A binder for this site on an ArsR family transcriptional regulator from Thermoprotei faces a chemically mixed surface. Aliphatic and aromatic side chains lie among acidic and basic ones, so the binder has to cover nonpolar groups without stranding charges away from water or a partner.

Target sequence: MDEKGLRLSGGVRRLIPVRLEEAKALSDELRIMILEMLHERPMSVEEIVRSLRERGIMKTANTIRYHLSILKDSGLVDLTRVGRTYKYVAKSRYYAYTGDPEADKLIEEMAEEVKDDVKRIVEKLIATRGDELVAIAEKLKPCEFCVTKHFVEQVIFEIIKKSLGSVLAETTLAKNTDKEL

The binder is a 68-residue minibinder with two helices, and its starting sequence is: VQEEFFRLFQFIRFMLRHRWDARRRYRRSSSSSSSSSSSLERRYRRARRQYRRAFRRFRRFVRREFDQ

Here is the predicted structure of the unmutated complex.
């Protein structure tokens, strides 16, 4: 992690580094679908095939194994043992700050320490501005089939991100001024 | 570049979930043989096109920034 990234703020930068191999692995629609399912729970090849079939996507187990090998080789999924079976699991790529396992573990620990404070902020926002959040989410929906709740969550994420950016810019400016002394 | 990758990928993930939800609702509606099913099918196809357009833009971005 480069400390200059934290001190050269023209806004908050939370870097989730993406490697070339990861970007290439994510440049396929089916692999994104598989990864999204694996973010919800570990799944075997057979479970993935069935889940895709329920969504109207007919792929063989061999095709799915091919895509899983690409995801695994890129580092986006791992094969793990769950009970007596082997299941693929999505790595928490978007929870990792640096891609360094030790640093990412520390980041997760710090996130857990602040989770209750974040919960209070989110709950206050929903309680005070819930109808407005829904109204914005309805404008973001591409069609009436879309579940409004998912877009409300995106609006909340965007609001928190903007607020955090402002807070960090103020705090970073104060730190930079103090360090010149 | 990294921040734009994250934003584009987050957008793709949310659009994918909405496409899946839209398809599920369309399949339930079309089994009822209602007159509203043609409107729902048109809206499902539009959501699918919007997703594919966003995904094509994302893939072009990856090629431009990572495969130069």
């Amino acid at each position: 992690m480069d400390e200059k990234g934290l001190r050269l703020s023209g806004g908050v930068r939370r870097l989730i580094p993406v490697r070339l191999e990861e970007a290439k692995a994510l440049s396929d629609e089916l692999r994104i679908m598989i990864l999204e399912m694996l973010h919800e729970r570990p799944m075997s090849v057979e479970e993935i095939v069935r889940s895709l079939r329920e969504r109207g996507i007919m792929k063989t187990a061999n095709t799915i194994r091919y895509h899983l090998s690409i995801l695994k080789d890129s580092g986006l999924v791992d094969l793990t043992r769950v009970g007596r079976t082997y299941k693929y699991v999505a790595k928490s790529r978007y929870y990792a700050y640096t891609g360094d396992p030790e640093a990412d573990k520390l980041i997760e620990e710090m996130a857990e320490e602040v989770k209750d404070d974040v919960k209070r902020i989110v709950e206050k926002l929903i309680a005070t501005r819930g109808d407005e959040l829904v109204a914005i989410a309805e404008k973001l929906k591409p069609c009436e089939f879309c579940v409004t709740k998912h877009f409300v969550e995106q609006v909340i994420f965007e609001i928190i991100k903007k607020s955090l950016g402002s807070v960090l810019a103020e705090t970073t400016l104060a730190k930079n001024t103090d360090k010149e002394l | 570049v990294q921040e734009e990758f994250f934003r584009l990928f987050q957008f793709i993930r949310f659009m994918l979930r909405h496409r899946w939800d839209a398809r599920r609702r369309y399949r339930r509606s079309s089994s009822s043989s209602s007159s509203s099913s043609s409107s729902l099918e048109r809206r499902y196809r539009r959501a699918r096109r919007q997703y594919r357009r966003a995904f094509r833009r994302f893939r072009r971005f990856v090629r431009r920034e990572f495969d130069q």

All structures here are predictions, and all outcomes are computed from their interfaces rather than measured. Each round mutates the best design so far, beginning with the starting design, which has no reliable placement on the target.

## Round 1

With Q2D, F9L and R46V, the binder ranks far better and becomes the best design so far. It now takes a defined position, in which D2 of helix 1 lies against target P17 and V18 and hydrogen bonds to the V18 backbone. Binder L9 meets target Y94, while V46 in helix 2 makes no persistent contact. An aspartate is well suited to accept a backbone hydrogen bond, but the gain cannot be assigned to any one mutation.

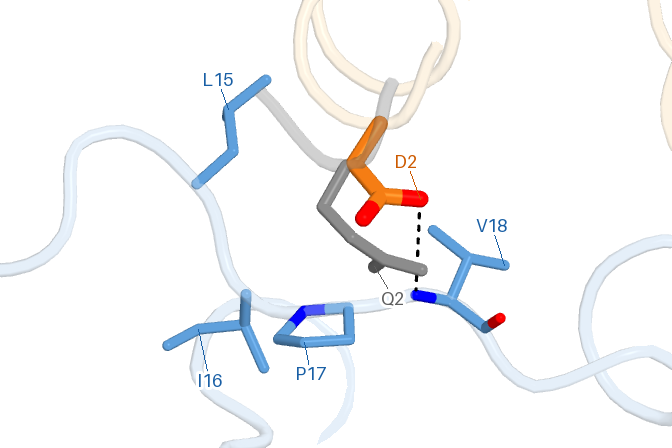
Q2D near target L15, I16, P17 and V18, with the old side chain in gray, the new one in orange and target residues in blue. Here and below, any dashes link polar atoms that lie close in one sampled model; the text goes by what most predictions agree on, which may be fewer bonds.

## Round 2

E3A with R13W is predicted to be strongly deleterious. In helix 1, E3 only grazes target R14, whereas R13 forms a salt bridge with target E36. The variant cannot be placed reliably. Tryptophan offers no charge to pair with glutamate, which may contribute to the loss.

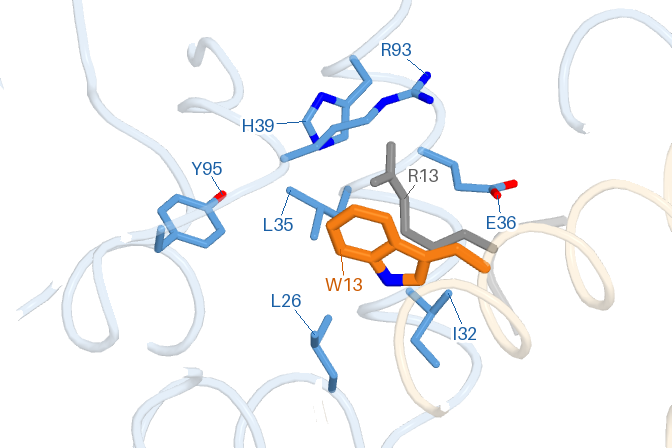
R13W among target I32, L35, E36, H39 and Y95.

## Round 3

The combination of F14L, F58V and D67H ranks far worse. Binder F14 rests on target H150 and Q154, F58 in helix 2 covers target L26, and the loop residue D67 brushes target L20 and K24. No dependable binding mode remains, perhaps because smaller side chains remove nonpolar surface from both helices at once.

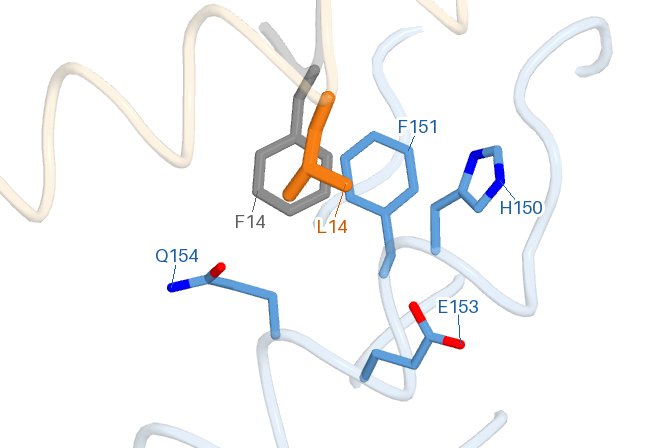
F14L beside target H150, F151, E153 and Q154.

## Round 4

Mutating helix 2 with S39G and R52L gives a design that ranks far worse and has no settled position. Beforehand, S39 has no lasting contact and R52 only just reaches target E29, so the contacts explain little. Glycine may weaken the helix, and leucine may forfeit a longer-range attraction to the glutamate.

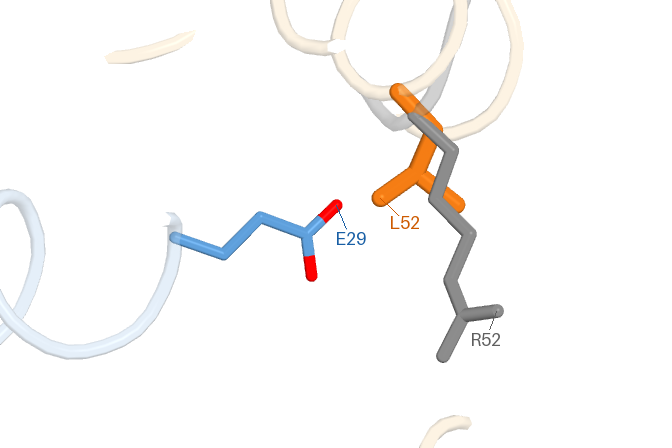
R52L near target E29, with the variant superimposed on the earlier pose.

## Round 5

E3K and R13F together rank far worse. As in round 2, the faint contact of E3 with target R14 and the salt bridge from R13 to target E36 give way to an uncertain placement. An aromatic ring seems a poor substitute for this arginine, although position 3 changes in both rounds too.

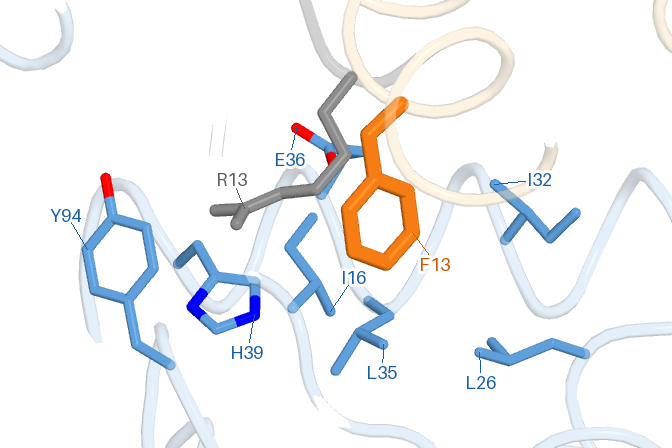
R13F among target I32, L35, E36, H39 and Y94.

## Round 6

F5H alone is predicted to be strongly deleterious. In helix 1, F5 sits against target V18, A23 and L26, an aliphatic patch. With histidine there, the binder no longer docks convincingly. The smaller, polar ring probably fills the patch less well and costs more to take out of water.

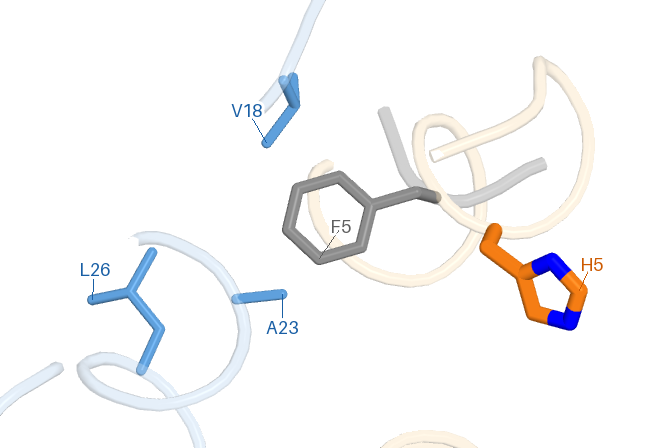
F5H against target V18, A23 and L26.

## Round 7

The helix 1 mutations F14H, W20R and D21Y rank far worse as a set. Before the change, F14 touches target H150 and Q154, D21 touches target V147, and W20 spans target M33, E36, M37 and R55. The variant lacks a reliable pose. One plausible cause is that arginine trades a broad ring over the methionines for a positive charge near target R55.

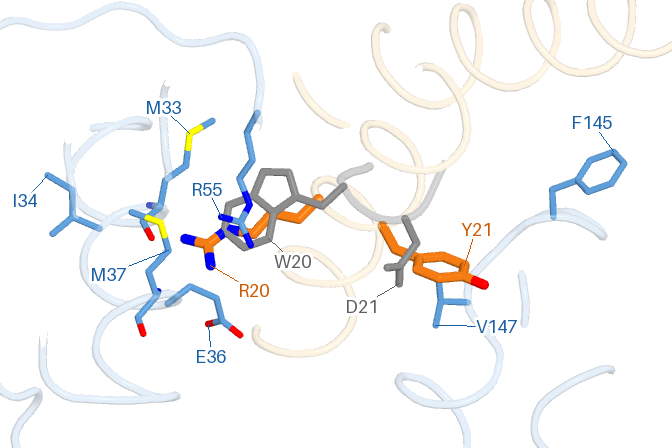
W20R and D21Y near target M33, E36, M37, R55 and V147, with the variant superimposed on the earlier pose.

## Round 8

R23Y is predicted to be beneficial and is carried forward. In helix 1, R23 hydrogen bonds to the backbone of target E54 and leans on target R55. The tyrosine instead lies along target R55 and G56, while elsewhere binder L40 leaves target F145. A flat, neutral ring may suit a place beside arginine better than another positive charge does, even at the cost of the hydrogen bond.

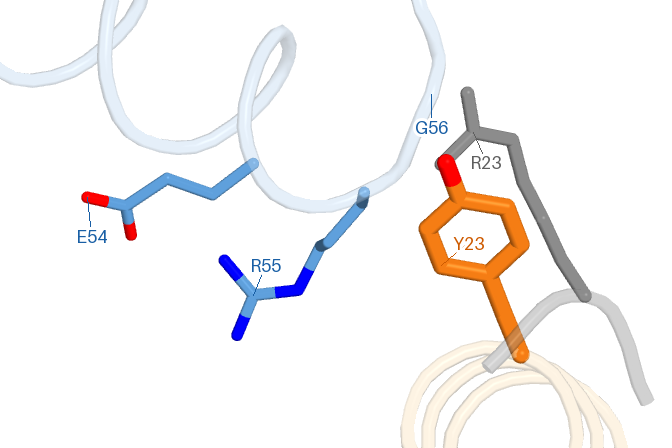
R23Y beside target E54, R55 and G56.

## Round 9

R13I, F14H and W20Q yield a design that ranks far worse. I13 still touches target E36 but cannot form the salt bridge. Q20 keeps target M33 and hydrogen bonds to the backbone of target R55, yet gives up the tryptophan's contacts with target E36 and M37. H14 reaches target H150 and hydrogen bonds to target Q154, where F14 by now has no steady partner.

The binder also shifts, bringing Q50 onto target C143 and taking Y51 off target M33. The new hydrogen bonds apparently do not repay the lost charge pairing and packing.

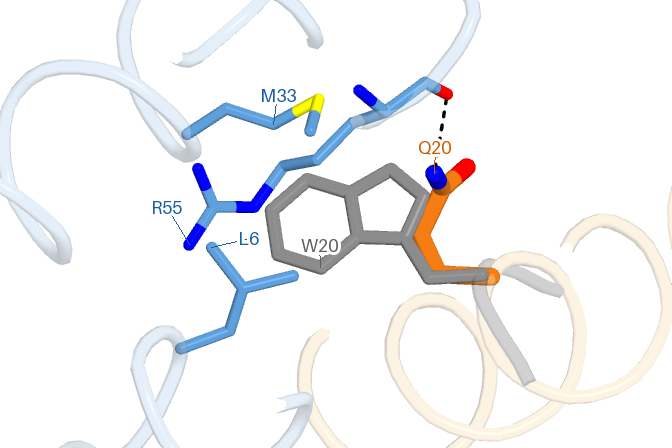
W20Q near target L6, M33 and R55, with the old binder superimposed on the new pose.

## Round 10

A large deleterious effect is predicted for D2T, L16V and R17I. All three alter helix 1 contacts: D2 hydrogen bonds to the backbone of target V18, L16 lies across target I32, M33 and E36, and R17 forms a salt bridge with target E36. The variant has no trustworthy placement. Besides removing that charge pair, it introduces three β-branched residues, which tend to favor helices less than leucine or arginine.

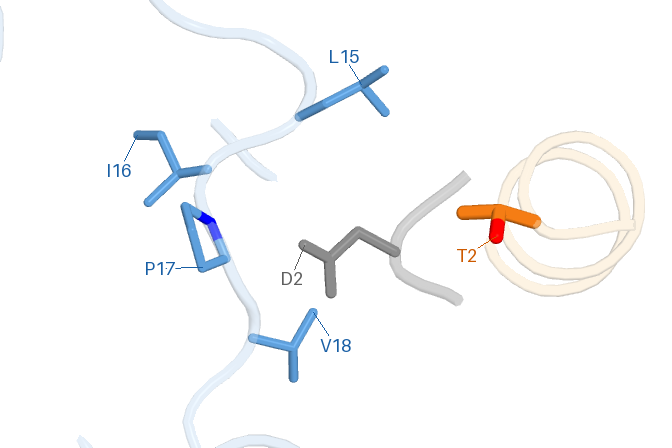
D2T near target P17 and V18, with the variant superimposed on the earlier pose.

## Round 11

I12V with M15L ranks better, and both helix 1 mutations join the best design so far. V12 retains the isoleucine's contact with target I32, and position 15 has no persistent contact before or after. The pose shifts, so that binder F58 reaches target I32 and D67 forms a salt bridge with target K24. Meanwhile, D2 loses its hydrogen bond to target V18, and R13 its packing against target E36. The benefit may come from this reseating, since the mutated residues gain no partners.

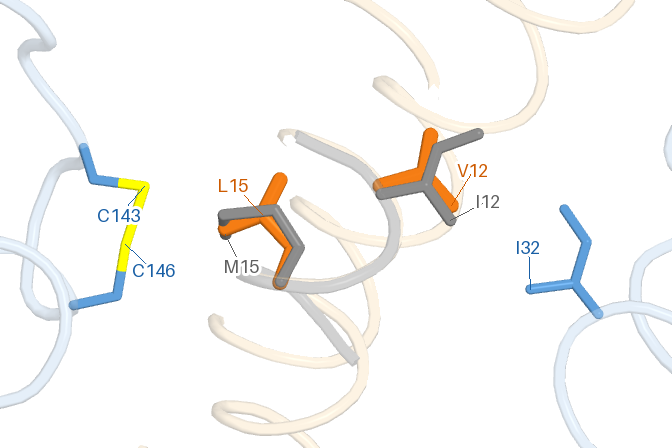
I12V and M15L with target I32, C143 and C146, with the old binder superimposed on the new pose.

## Round 12

The pair R17E and D21G ranks worse. The salt bridge from R17 to target E36 is replaced by a carboxylate close to target E36 and E40, making repulsion a likely cause. Position 21 has no steady contact in either design, although glycine could also loosen helix 1.

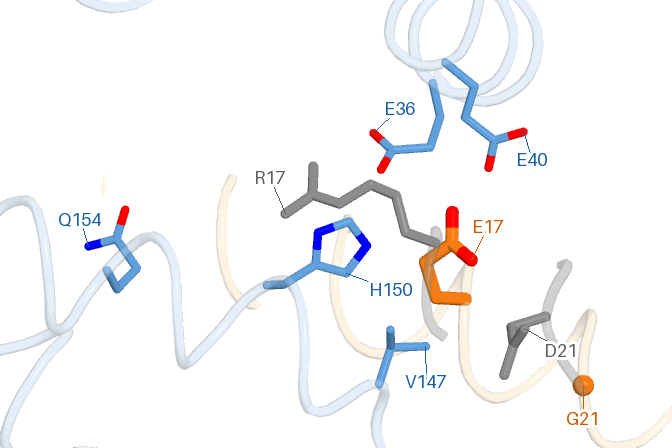
R17E and D21G near target E36, E40, V147 and H150.

## Round 13

Together, Q50Y, F55G and F58I in helix 2 are predicted to be strongly deleterious. Q50 has no regular partner, but F55 covers target S27, D28, E29 and I32, and F58 covers target L26 and I32. Removing both rings probably strips away much of this helix's packing surface, consistent with the variant's lack of a defined pose.

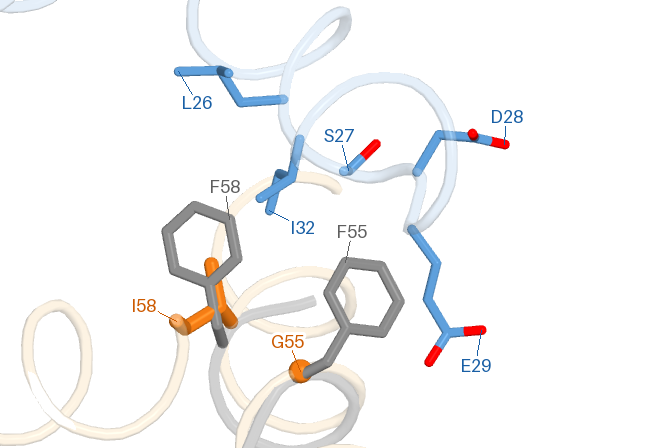
F55G and F58I near target L26, S27, D28, E29 and I32, with the variant superimposed on the earlier pose.

## Round 14

F6H, E41L and Y51H are predicted to be beneficial in combination, and all are kept. In helix 1, H6 maintains the phenylalanine's contact with target V18 and exchanges target R14 for Y94. In helix 2, H51 stays on target E29 but leaves target M33, and position 41 remains without a stable contact.

Elsewhere, binder R52 gains a salt bridge with target E29, R13 settles back against target E36, and D67 loses its salt bridge with target K24. A better fit around the two glutamates may underlie the gain, but no mutation is tested separately.

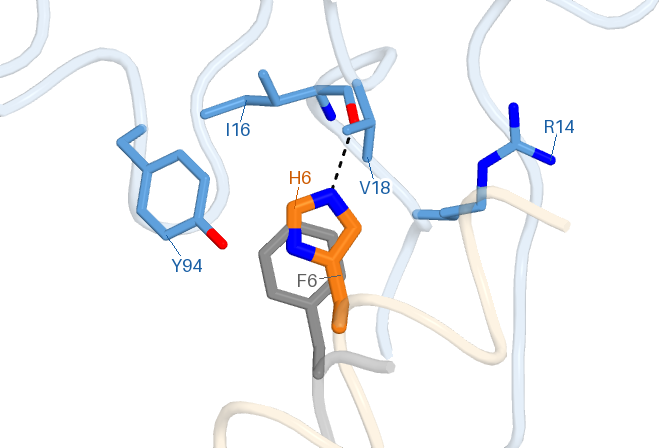
F6H among target R14, I16, V18 and Y94.

## Round 15

With W20Y and F58Y, the design ranks far worse. Y20 holds only target R55, losing target M33, E36 and M37. Y58 preserves the packing against target L26 and I32 and adds a hydrogen bond to the L26 backbone. Binder F5, however, loses target L26, and R13 no longer packs against target E36. The smaller ring at position 20 is a likely contributor, although the added hydroxyl at 58 could also disturb its neighbors.

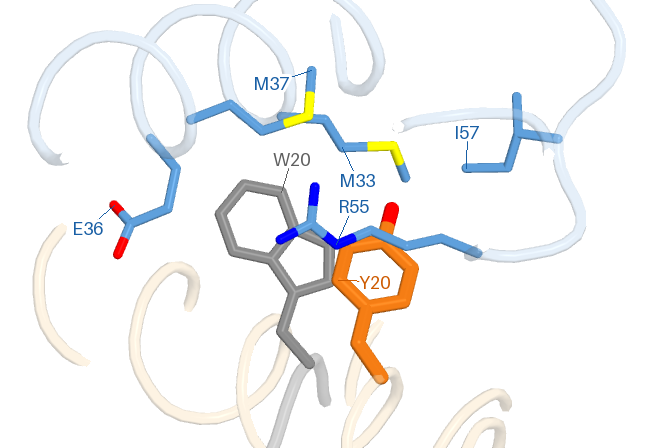
W20Y beside target M33, E36, M37, R55 and I57.

## Round 16

R43Q is predicted to be neutral and is not adopted. In helix 2, R43 rests on target F145, whereas glutamine makes no lasting contact. That interaction therefore appears to contribute little.

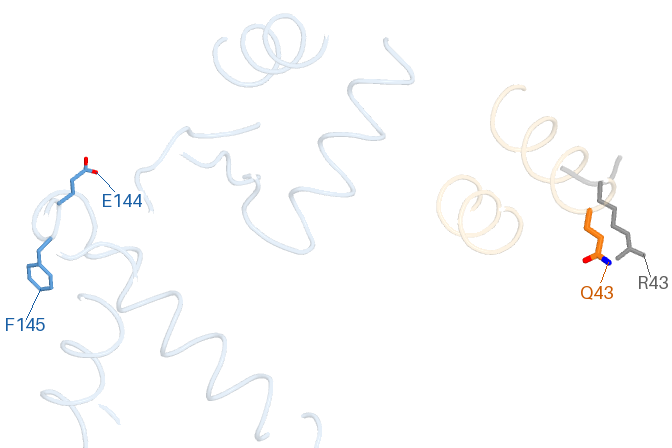
R43Q near target E144 and F145.

## Round 17

Q50M ranks about the same, leaving the best design so far unchanged. Q50 in helix 2 touches target P142, and methionine finds no steady partner. As in round 16, contact with this stretch of target loop seems dispensable.

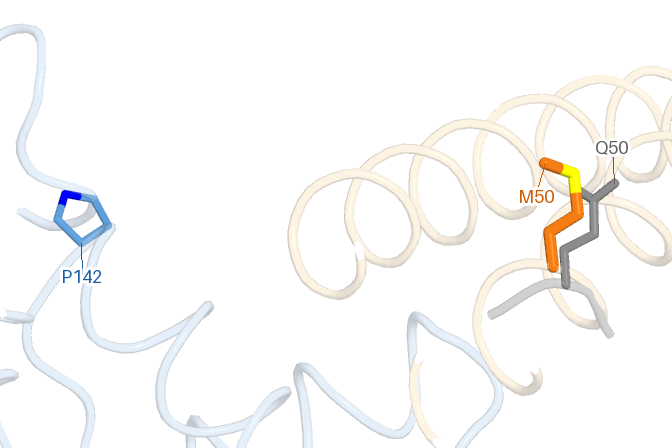
Q50M near target P142.

## Round 18

The set L9W, L16I and R52Y ranks far worse. W9 meets target L26 and I32 where leucine meets target Y94, and I16 adds target I32 to the existing contacts with target M33 and E36. Y52 only skims target E29, so the salt bridge is gone. Binder H51 gains target M33, while D2 loses its packing against target V18. The lost charge pair or the bulk at position 9 may outweigh the added nonpolar contacts.

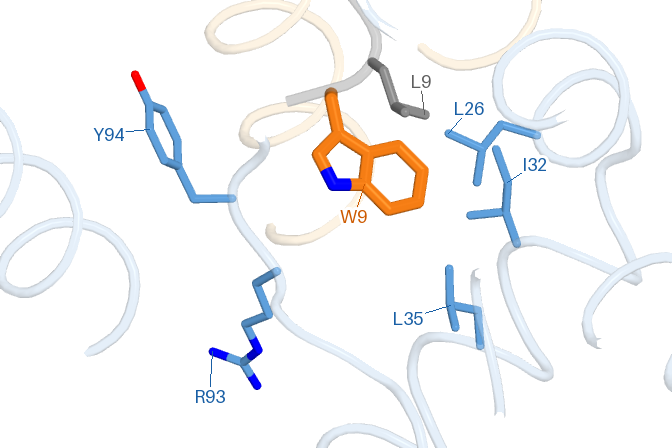
L9W among target L26, I32, L35, R93 and Y94.

## The resulting interface

The overall best design is that of round 14, which carries Q2D, F6H, F9L, I12V, M15L, R23Y, E41L, R46V and Y51H. It ranks far better than the start and has a confidently predicted interface.

Its sequence is: VDEEFHRLLQFVRFLLRHRWDAYRRYRRSSSSSSSSSSSLLRRYRVARRQHRRAFRRFRRFVRREFDQ

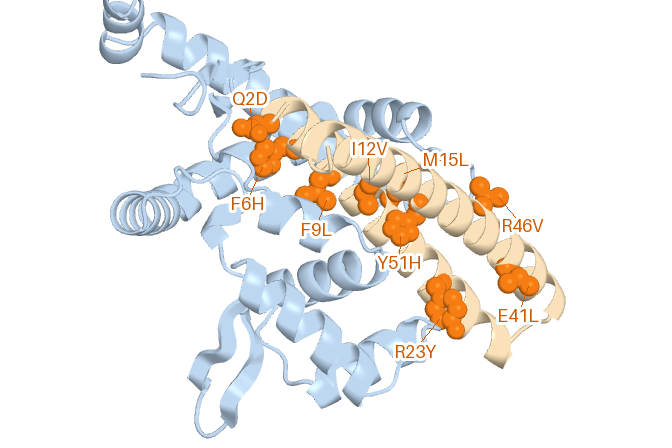
The final complex, with the target in pale blue, the binder in pale orange and side chains that differ from the start as orange spheres.

The predictions favor nonpolar cover for target V18, A23, L26 and I32, supplied by binder F5 and V12 in helix 1 and F55, F58, V62 and F66 in helix 2. The evidence is clearest for phenylalanine at position 5, while support for F55 and F58 comes from combined mutations. Nearby, the favored design sets D2 against the backbone of target V18, and H6 and L9 against target Y94. Farther along helix 1, the predictions favor tryptophan at 20 over target M33 and M37, and tyrosine rather than arginine at 23 beside target R55.

They also favor positive partners for the target's glutamates: binder R13 and R17 for E36, and binder R52, alongside the untested R19, for E29. Positions 43 and 50 each tolerate the substitution tried. The changes to avoid, though mostly tested in combination, are a polar ring at 5, an acid at 17, uncharged replacements for the arginines at 13, 17 and 52, a bulky ring at 9, and smaller side chains at 20, 55 or 58.